# An antibody Fv at the helical face of a bacterial ABM domain

The starting design is an antibody Fv, with a heavy chain (HC) and a light chain (LC), that sits against a mostly helical surface of a bacterial ABM domain-containing protein.

Target sequence: MKESTAGFAVIYRWRLHPGKEAQFIEAWTRISELYLHRHGSLGSRLHRGPEGIWYSYAQWPDRAAREAAFSAGTLDRETGELMRSAIAETLPEIVLEPVVDLMVPTRQTKTES

Starting design: VH: QVQLQESGPGLVKPSETLSLTCTVSGFSDDYQEWHWVRQAPGKGLEWLGVIENDGDATYNTPFTSRLTISVDTSKNQFSLKLSSVTAADTAVYYCARAMARSLDHWGQGTLVTVSS VL: EIVLTQSPDFQSVTPKEKVTITCRASQSVLQLLHWYQQKPDQSPKLLIKHIYMLDSGIPSRFSGSGSGTDFTLTINSLEAEDAATYYCQQSQSRIWTFGQGTKLEIK

Modelled complex:
């Protein structure tokens, strides 16, 4: 159980090396699962955007939580290297302040009742 | 290297509880998902459910009233209990590990027969 | 529940031919579509993950393609050892599902 309001949202942006999309998707997915389940992330979604740019929308309780997660340095190092090696260019992140949240939760693991 | 092995009785009587254990070696402290999948003789694969290391479990809809999956991290084991079994529950039962949302390691499978 | 429908259910194939198996999802599964191979009397084996990515040790004659709801597994030059049943599987939803399977046999 975790009932936390997303007070901090970020859009991360990348261009990938040609042919590295599958590698990036798998590595991003594993790293994002670790953030979600071990490091306080409130979820994320990866998107293929226009002009070959890839976008990840990510939610956190606050900026401090995101910074603590990134500074932990204990995520799967090999997977992190695979993710980085797929990236041709990291574009500046876009920090967002949530104002109203009407997203529909997609996870439902303990529905047994 | 992660390895999984199913164990448990191969014969269960109707109306009783089928109980299996999956023993995992090469287990990491990283987050991982542990799944059960079964396959009736001559049939396809049927996903039963998943458990995370913290005990959070999700069950396939037809099984929500009969299936319990549990984990004991101190023993590197996770378990399946399926209550009120019938002949329709005869199948090979597999445990499997998921990483990045795909099932990349599978146990060898164990046949469980439900018969009087 | 997301239903995956494979086609064909069964195919008798000649070595060195190109084989194509399709998987159609009842709603979008994004990139979370995977393929498994199961040889007789063996456990399933992960073949392709995230539509395109071959798992470690899988021969390059296997490839995957598609997006959203329509996906294809291709065996570019079939070998005798590829006789098996192939399953697609989605992990986009909270409840994971498999396709019904496609059995390939050697003529």
């Amino acid at each position: 159980m975790k009932e936390s309001t997303a007070g901090f949202a970020v859009i991360y942006r990348w261009r990938l090396h040609p042919g590295k999309e599958a590698q990036f998707i798998e590595a991003w997915t594993r790293i994002s699962e670790l953030y979600l389940h071990r490091h306080g992330s409130l979820g994320s979604r990866l998107h293929r955007g226009p002009e070959g740019i890839w976008y990840s929308y990510a939610q956190w309780p606050d900026r401090a939580a995101r910074e603590a997660a990134f500074s932990a340095g204990t995520l799967d190092r090999e997977t992190g290297e695979l993710m980085r090696s797929a990236i041709a260019e990291t574009l500046p992140e876009i920090v967002l302040e949530p104002v109203v949240d009407l997203m529909v939760p997609t996870r439902q693991t303990k529905t047994e009742s | 290297q992660v390895q999984l092995q199913e164990s448990g009785p191969g014969l269960v009587k109707p109306s009783e509880t089928l109980s299996l254990t999956c023993t995992v070696s090469g287990f990491s402290d990283d987050y991982q998902e542990w799944h059960w999948v079964r396959q009736a003789p001559g049939k396809g694969l049927e996903w039963l459910g998943v458990i995370e290391n913290d005990g959070d479990a999700t069950y396939n809809t037809p099984f929500t009233s009969r299936l319990t999956i549990s984990v004991d991290t101190s023993k590197n084991q996770f378990s399946l209990k399926l209550s009120s079994v019938t002949a329709a529950d005869t199948a090979v039962y597999y445990c499997a590990r998921a990483m990045a949302r795909s099932l990349d390691h599978w146990g060898q499978g164990t046949l469980v027969t439900v018969s009087s | 529940e997301i239903v995956l429908t494979q086609s064909p259910d069964f195919q008798s194939v000649t070595p060195k031919e190109k084989v194509t198996i399709t998987c159609r999802a009842s709603q979008s599964v994004l990139q979370l579509l995977h393929w498994y191979q199961q040889k007789p009397d063996q456990s399933p084996k992960l073949l392709i993950k995230h539509i395109y990515m071959l798992d470690s040790g899988i021969p390059s004659r296997f490839s995957g393609s598609g997006s959203g709801t329509d996906f294809t597994l291709t065996i570019n030059s079939l070998e005798a050892e590829d006789a098996a049943t192939y399953y697609c599987q989605q992990s986009q939803s909270r409840i994971w599902t498999f396709g019904q399977g496609t059995k390939l046999e050697i003529k």

All structures and outcomes here are computed predictions, untested by experiment. Numbering runs sequentially along each chain, and binder residues are marked HC or LC.

The HC CDR3 loop lies at the centre, with HC Met99, Ala100 and Arg101 against target Thr29, Arg30 and Glu33. To one side, HC Tyr31 meets target His37 and Arg38. To the other, the LC covers target Ala22, Gln23, Ile25 and Glu26. Both chains also reach a loop near the target's C terminus. Each round mutates the best design so far, called the template.

## The CDR1 loops and HC CDR3

Round 1 makes HC Asp29→Tyr, replacing a residue that only grazes target Arg38. The predicted change in binding is a decrease, and the template stays. The variant cannot be placed reliably, so the cause is uncertain, though losing a negative charge near an arginine may contribute.

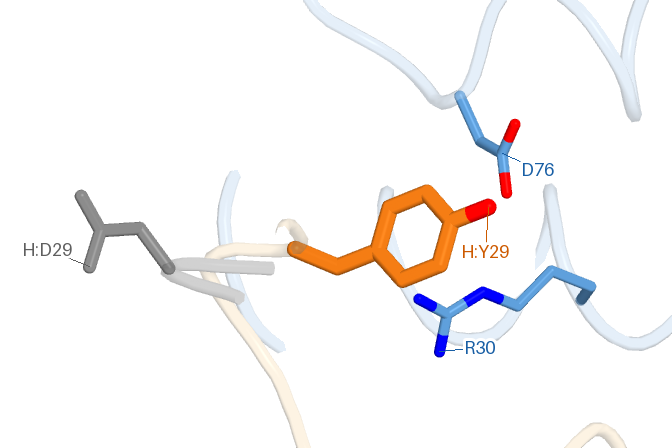
HC Asp29→Tyr is laid onto the earlier pose near target Arg30 and Asp76, with the old side chain gray, the new one orange and target residues blue. Throughout, dashed lines are the polar contacts of just the one model drawn; a bond that most other predictions lack is treated as absent in the text.

Round 2 tries LC Gln31→Leu, where the glutamine rests against target Ile25. Introduced into the template, this mutation is predicted to impair binding severely, and it is dropped. No dependable pose emerges. Leucine might seem a natural partner for isoleucine, but the result suggests that the polar amide matters here.

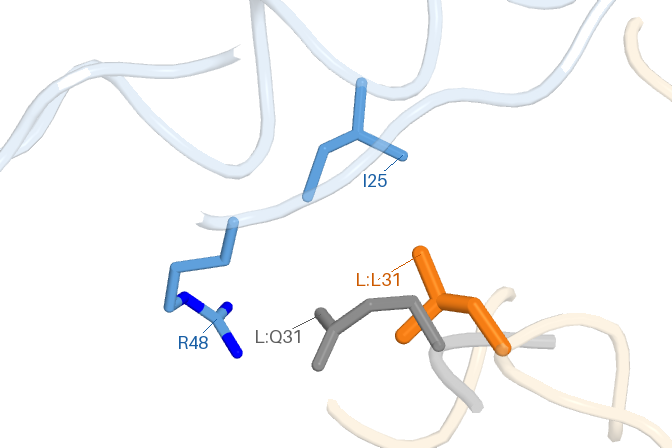
LC Gln31→Leu is shown with target Ile25 and Arg48.

Round 3 combines HC Asp29→Asn + HC Arg101→Gly. The aspartate brushes target Arg38, and the arginine lies against target Glu33. Computed affinity falls sharply relative to the template, which is kept. The variant's pose is uncertain. Glycine removes a positive side chain beside an acid and may loosen the loop, but the two mutations cannot be judged separately.

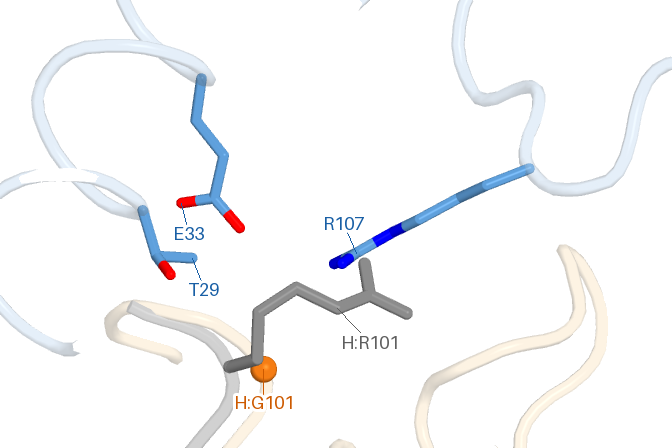
HC Arg101→Gly is shown with target Thr29, Glu33 and Arg107.

Round 4 makes HC Met99→Phe, where methionine contacts target Arg30. In this binder, the mutation greatly boosts predicted binding, and the variant becomes the template. Phenylalanine keeps the contact with target Arg30 and adds target Glu26, although HC Ala100 loses a backbone hydrogen bond to target Glu33. The flat ring probably suits the aliphatic stems of these two side chains, which lie one helical turn apart.

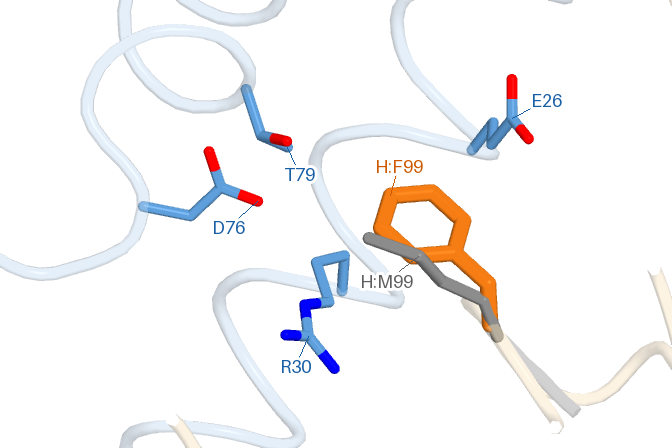
HC Met99→Phe is shown with target Glu26, Arg30, Asp76 and Thr79.

## Polar contacts along the helix

Round 5 pairs HC Tyr31→Gln + HC Asp54→Gly. The tyrosine lies against target Leu34, His37 and Arg38, with a hydrogen bond to His37 and a backbone hydrogen bond to target Arg30. The aspartate has no stable partner. The expected effect on binding is a decrease, so neither is kept.

The pose shifts, and the glutamine only skims target Arg30. HC Asp30 gains a backbone hydrogen bond to target Arg30 and a salt bridge to target Arg38, which HC Gln32 now also touches. These gains may fail to replace the aromatic surface, though the glycine could share responsibility.

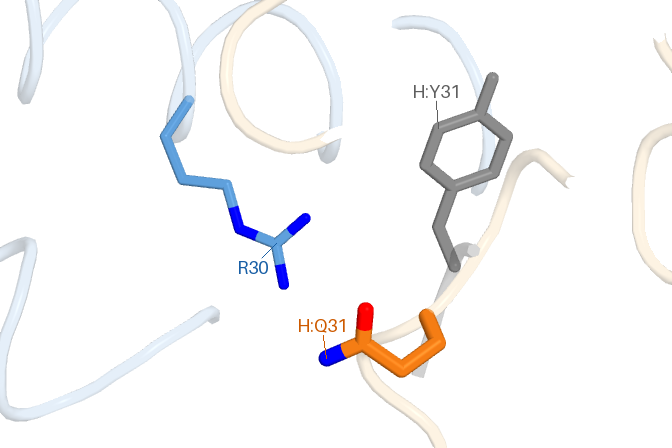
HC Tyr31→Gln is shown near target Arg30, with the old binder laid onto the new pose.

Round 6 tests HC Asp54→Glu + LC Lys49→Tyr. The aspartate makes no lasting contact, while the lysine, a framework residue, forms a salt bridge with target Glu26. Together the mutations are predicted to impair binding, and the template stands. The longer glutamate forms a salt bridge with target Arg38, the tyrosine touches and hydrogen-bonds to target Glu26, and HC Ala100 loses contact with target Arg30. Possibly the original charge pair is worth more than its replacements, but neither mutation is tested alone.

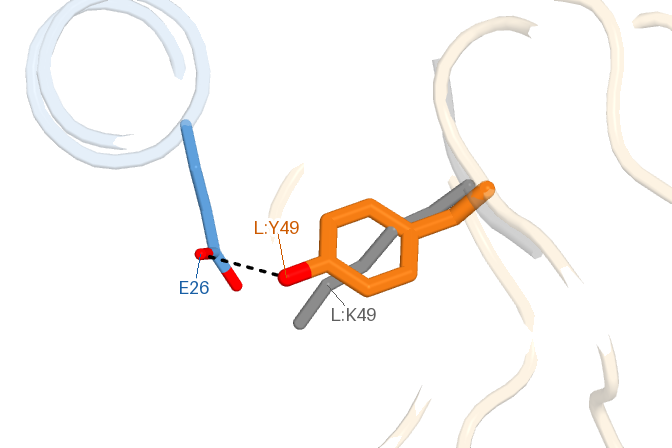
LC Lys49→Tyr is shown with target Glu26.

Round 7 makes HC Glu33→Ala + HC Ala100→Ser. The glutamate sits near the target's own Glu33, and the alanine nestles against target Glu26, Thr29 and Arg30. Modelled affinity stays about level with the template, and the pair is not adopted. The like-charge pairing disappears, and the serine touches target Glu26 and Thr29, hydrogen-bonding to the backbone of the former. However, HC Phe99 loses its contact with target Glu26, so gains and losses may cancel.

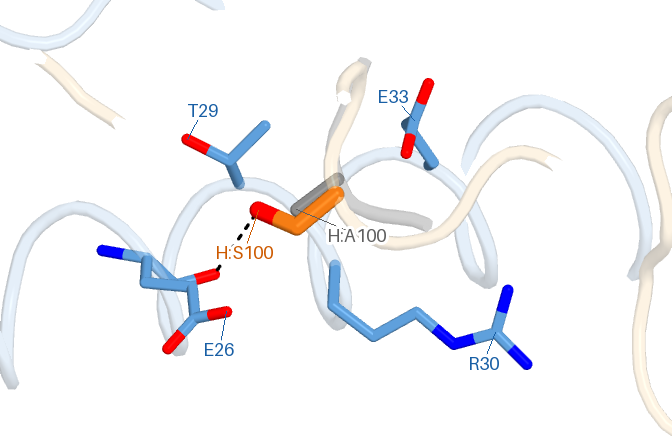
HC Ala100→Ser is shown with target Glu26, Thr29, Arg30 and Glu33.

Round 8 tries HC Glu52→Ser, where the glutamate hydrogen-bonds to target His37. This mutation boosts predicted binding and joins the template. Serine makes no steady contact itself, and HC Arg101 loses its contact with target Glu33, but HC Asp54 gains a salt bridge to target Arg38. Removing one acid from an acidic loop may let its neighbour pair more effectively.

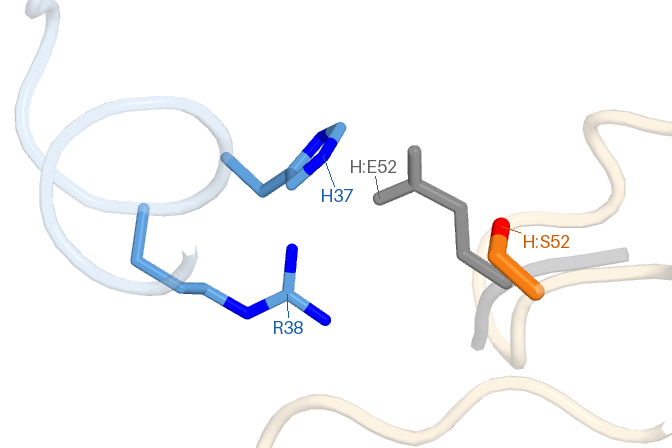
HC Glu52→Ser is shown with target His37 and Arg38.

## The LC loops and the target's tail

Round 9 makes LC Arg94→Ser. The arginine runs along target Arg107, Gln108 and Thr109. The predicted change in binding is essentially none, and the template keeps arginine. Serine holds none of these contacts, which suggests that this stretch of the tail, perhaps being mobile, contributes little.

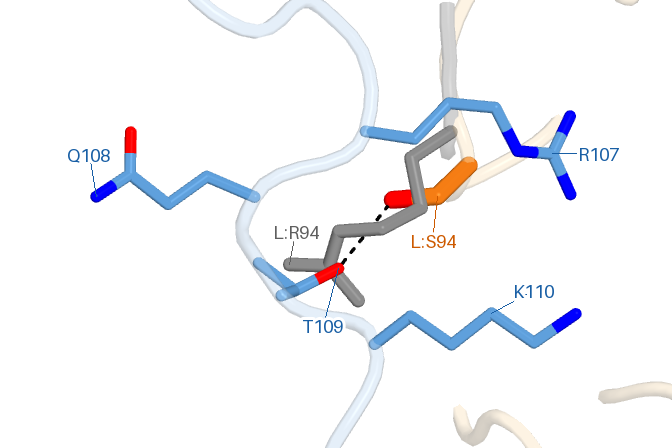
LC Arg94→Ser is shown with target Arg107, Gln108, Thr109 and Lys110.

Round 10 combines LC Tyr52→Thr + LC Met53→Leu. The tyrosine touches target Ala22, and the methionine spans target Ala22, Gln23 and Glu26. Introduced together, they improve computed binding, and both are carried forward. Threonine only grazes target Ala22, while leucine retains target Ala22 and Glu26. The contacts do not explain the gain. A less flexible leucine or reduced bulk beside it might help, but neither can take the credit alone.

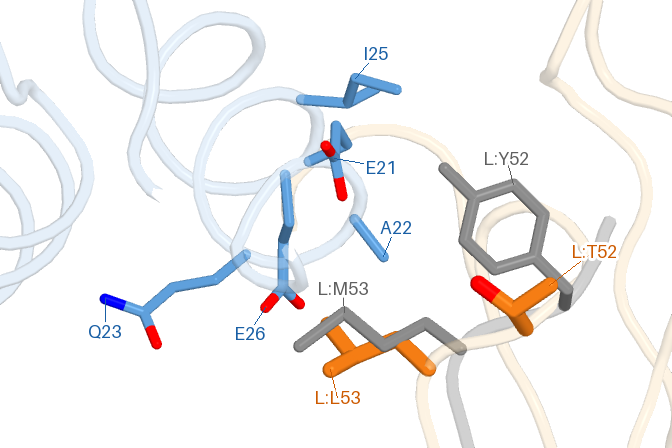
LC Tyr52→Thr + LC Met53→Leu are shown with target Glu21, Ala22, Gln23, Ile25 and Glu26.

Round 11 tests HC Ala57→Pro, where alanine just reaches target Lys110. Against the template, predicted affinity is maintained, and the mutation is left out. Proline has no stable target contact, while LC Gln31 gains a hydrogen bond to target Arg48. This peripheral position seems to tolerate a more constrained backbone.

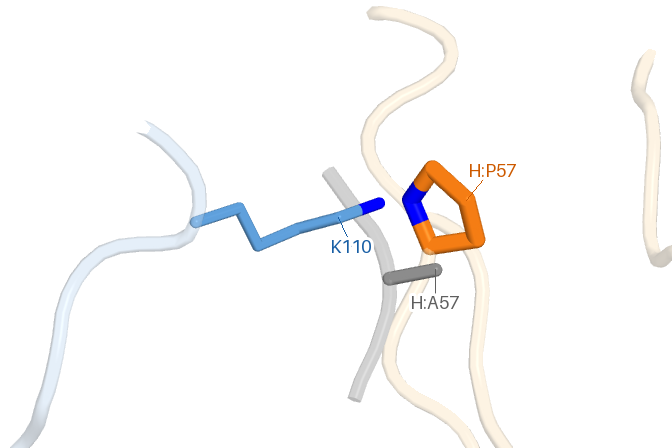
HC Ala57→Pro is shown with target Lys110.

Round 12 pairs HC Gln32→Ile + LC His50→Ala. The glutamine lightly touches target Arg30, and the histidine covers target Ile25 and Glu26. In this binder, the pair reduces modelled binding and is discarded. Isoleucine keeps the same glancing contact, whereas alanine scarcely reaches target Ile25. Lost packing from the histidine ring is the likelier cause, although it is not isolated.

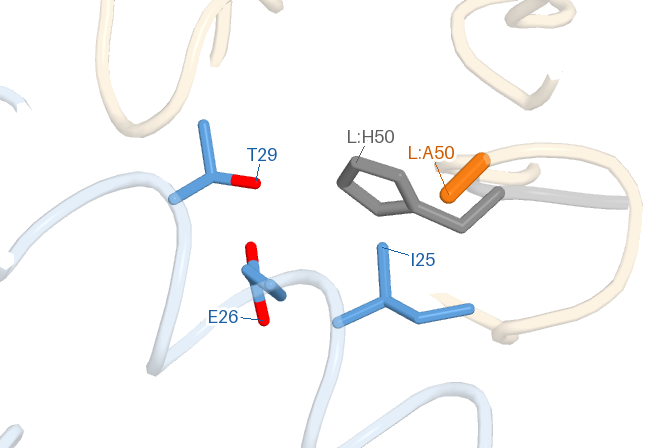
LC His50→Ala is shown with target Ile25, Glu26 and Thr29.

## HC CDR3 and the edge of HC CDR2

Round 13 makes HC Ala100→Tyr, where alanine contacts target Glu26, Thr29 and Arg30. The predicted change in binding is a large decrease, and alanine stays. No reliable pose is found. Since serine is tolerated here within the round 7 pair, the likely explanation is that only a small side chain fits against the helix.

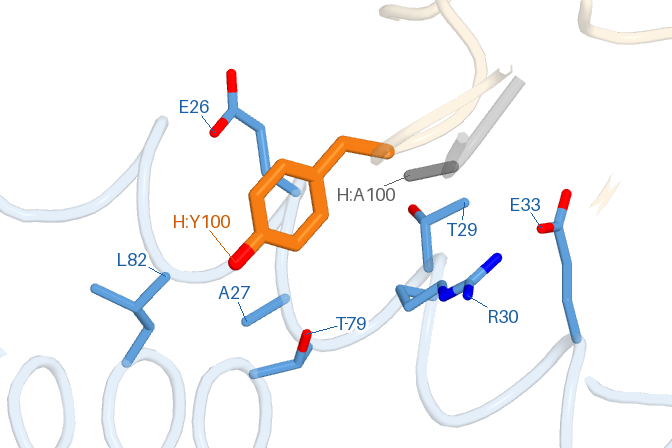
HC Ala100→Tyr is shown with target residues including Glu26, Thr29, Arg30 and Glu33.

Round 14 tries HC Thr58→Ser, at a residue that brushes target Thr111. Placed in the template, it has no clear effect on predicted binding and is not retained. Serine brushes target Lys110 instead, and LC Gln31 again gains a hydrogen bond to target Arg48. The threonine's methyl group appears dispensable.

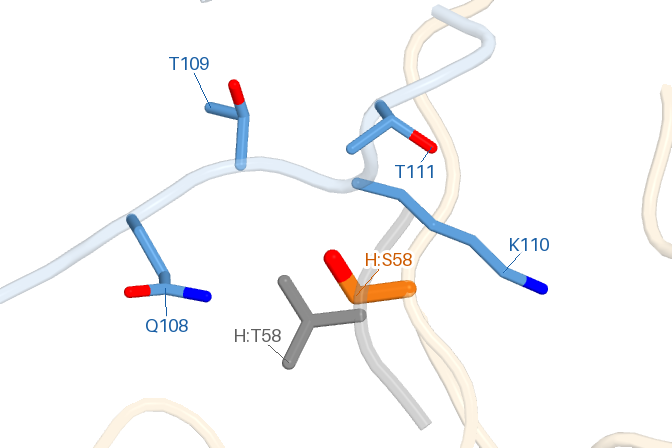
HC Thr58→Ser is shown with target Gln108, Thr109, Lys110 and Thr111.

Round 15 tests HC Tyr59→Arg, where tyrosine has no consistent target contact. Expected affinity holds near that of the template, which is unchanged. The arginine only just meets target Glu112, probably too loosely for the opposite charges to matter.

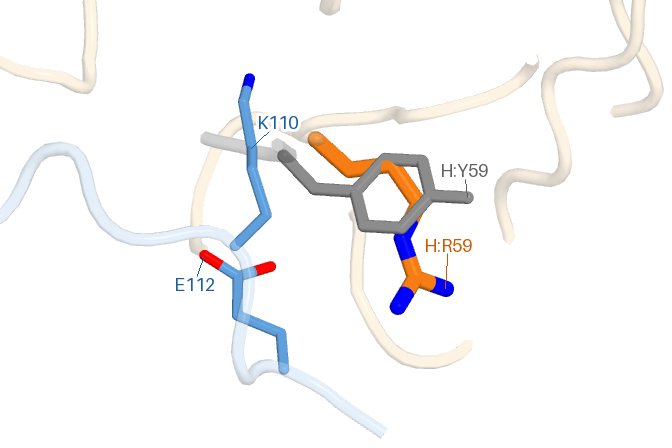
HC Tyr59→Arg is shown with target Lys110 and Glu112.

Round 16 makes HC Phe99→Leu, where the ring lies across target Glu26 and Arg30. This mutation reduces predicted binding, so phenylalanine remains. Leucine, like the original methionine, contacts only target Arg30. HC Ala100 regains its backbone hydrogen bond to target Glu33 but loses contact with target Glu26, and HC Asp30 comes near the like charge of target Asp76. Hydrophobicity alone seems unable to match the ring's breadth.

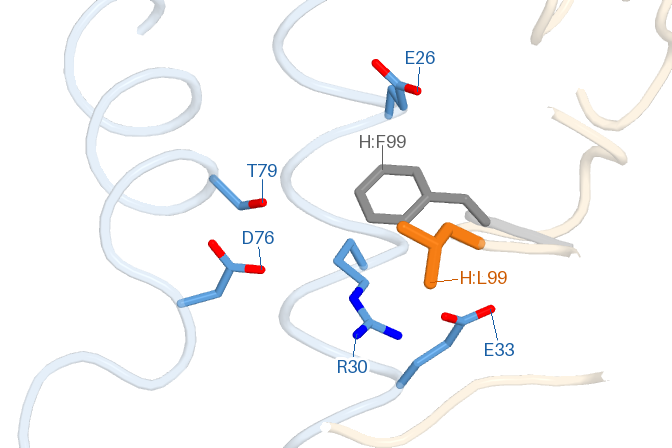
HC Phe99→Leu is shown with target Glu26, Arg30, Glu33, Asp76 and Thr79.

## The whole interface

The best design is the template from round 10, carrying HC Glu52→Ser + HC Met99→Phe + LC Tyr52→Thr + LC Met53→Leu. It is predicted to bind far better than the start, with a confidently modelled interface.

Final design: VH: QVQLQESGPGLVKPSETLSLTCTVSGFSDDYQEWHWVRQAPGKGLEWLGVISNDGDATYNTPFTSRLTISVDTSKNQFSLKLSSVTAADTAVYYCARAFARSLDHWGQGTLVTVSS VL: EIVLTQSPDFQSVTPKEKVTITCRASQSVLQLLHWYQQKPDQSPKLLIKHITLLDSGIPSRFSGSGSGTDFTLTINSLEAEDAATYYCQQSQSRIWTFGQGTKLEIK

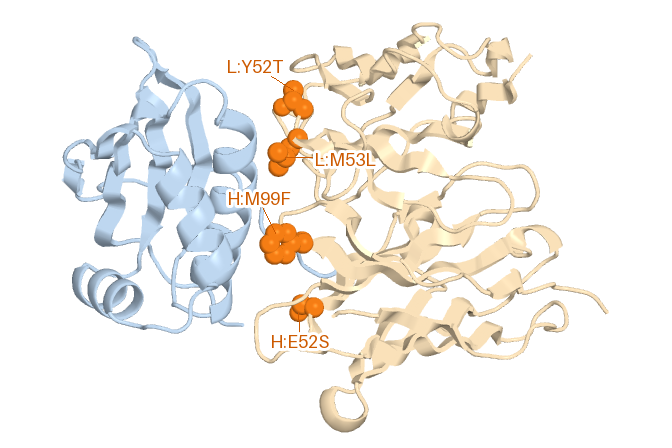
The final complex is shown with the target pale blue, the binder pale orange and the side chains that differ from the start as orange spheres.

The predictions favor a binder that fits closely around target Glu26, Thr29 and Arg30, with an aromatic ring at HC position 99 and a small side chain at HC position 100. Beside target Ile25, they prefer LC Gln31 to leucine. Paired mutations give less direct support for keeping HC Arg101 against the helix, LC Lys49 in its salt bridge with target Glu26, LC His50 over target Ile25 and Glu26, and HC Tyr31 against target His37 and Arg38.

On the flanks, they favor LC Thr52 and Leu53 together near target Ala22, and a small neutral serine at HC position 52, with HC Asn53 hydrogen-bonding to target Arg38 and HC Asp54 pairing with its charge. Mutations facing the target's tail make little predicted difference. The changes to avoid are bulk at HC position 100, an aliphatic replacement for HC Phe99, tyrosine at HC position 29, leucine at LC position 31 and, more tentatively, trimming HC Tyr31, HC Arg101 or LC His50 away from the helix.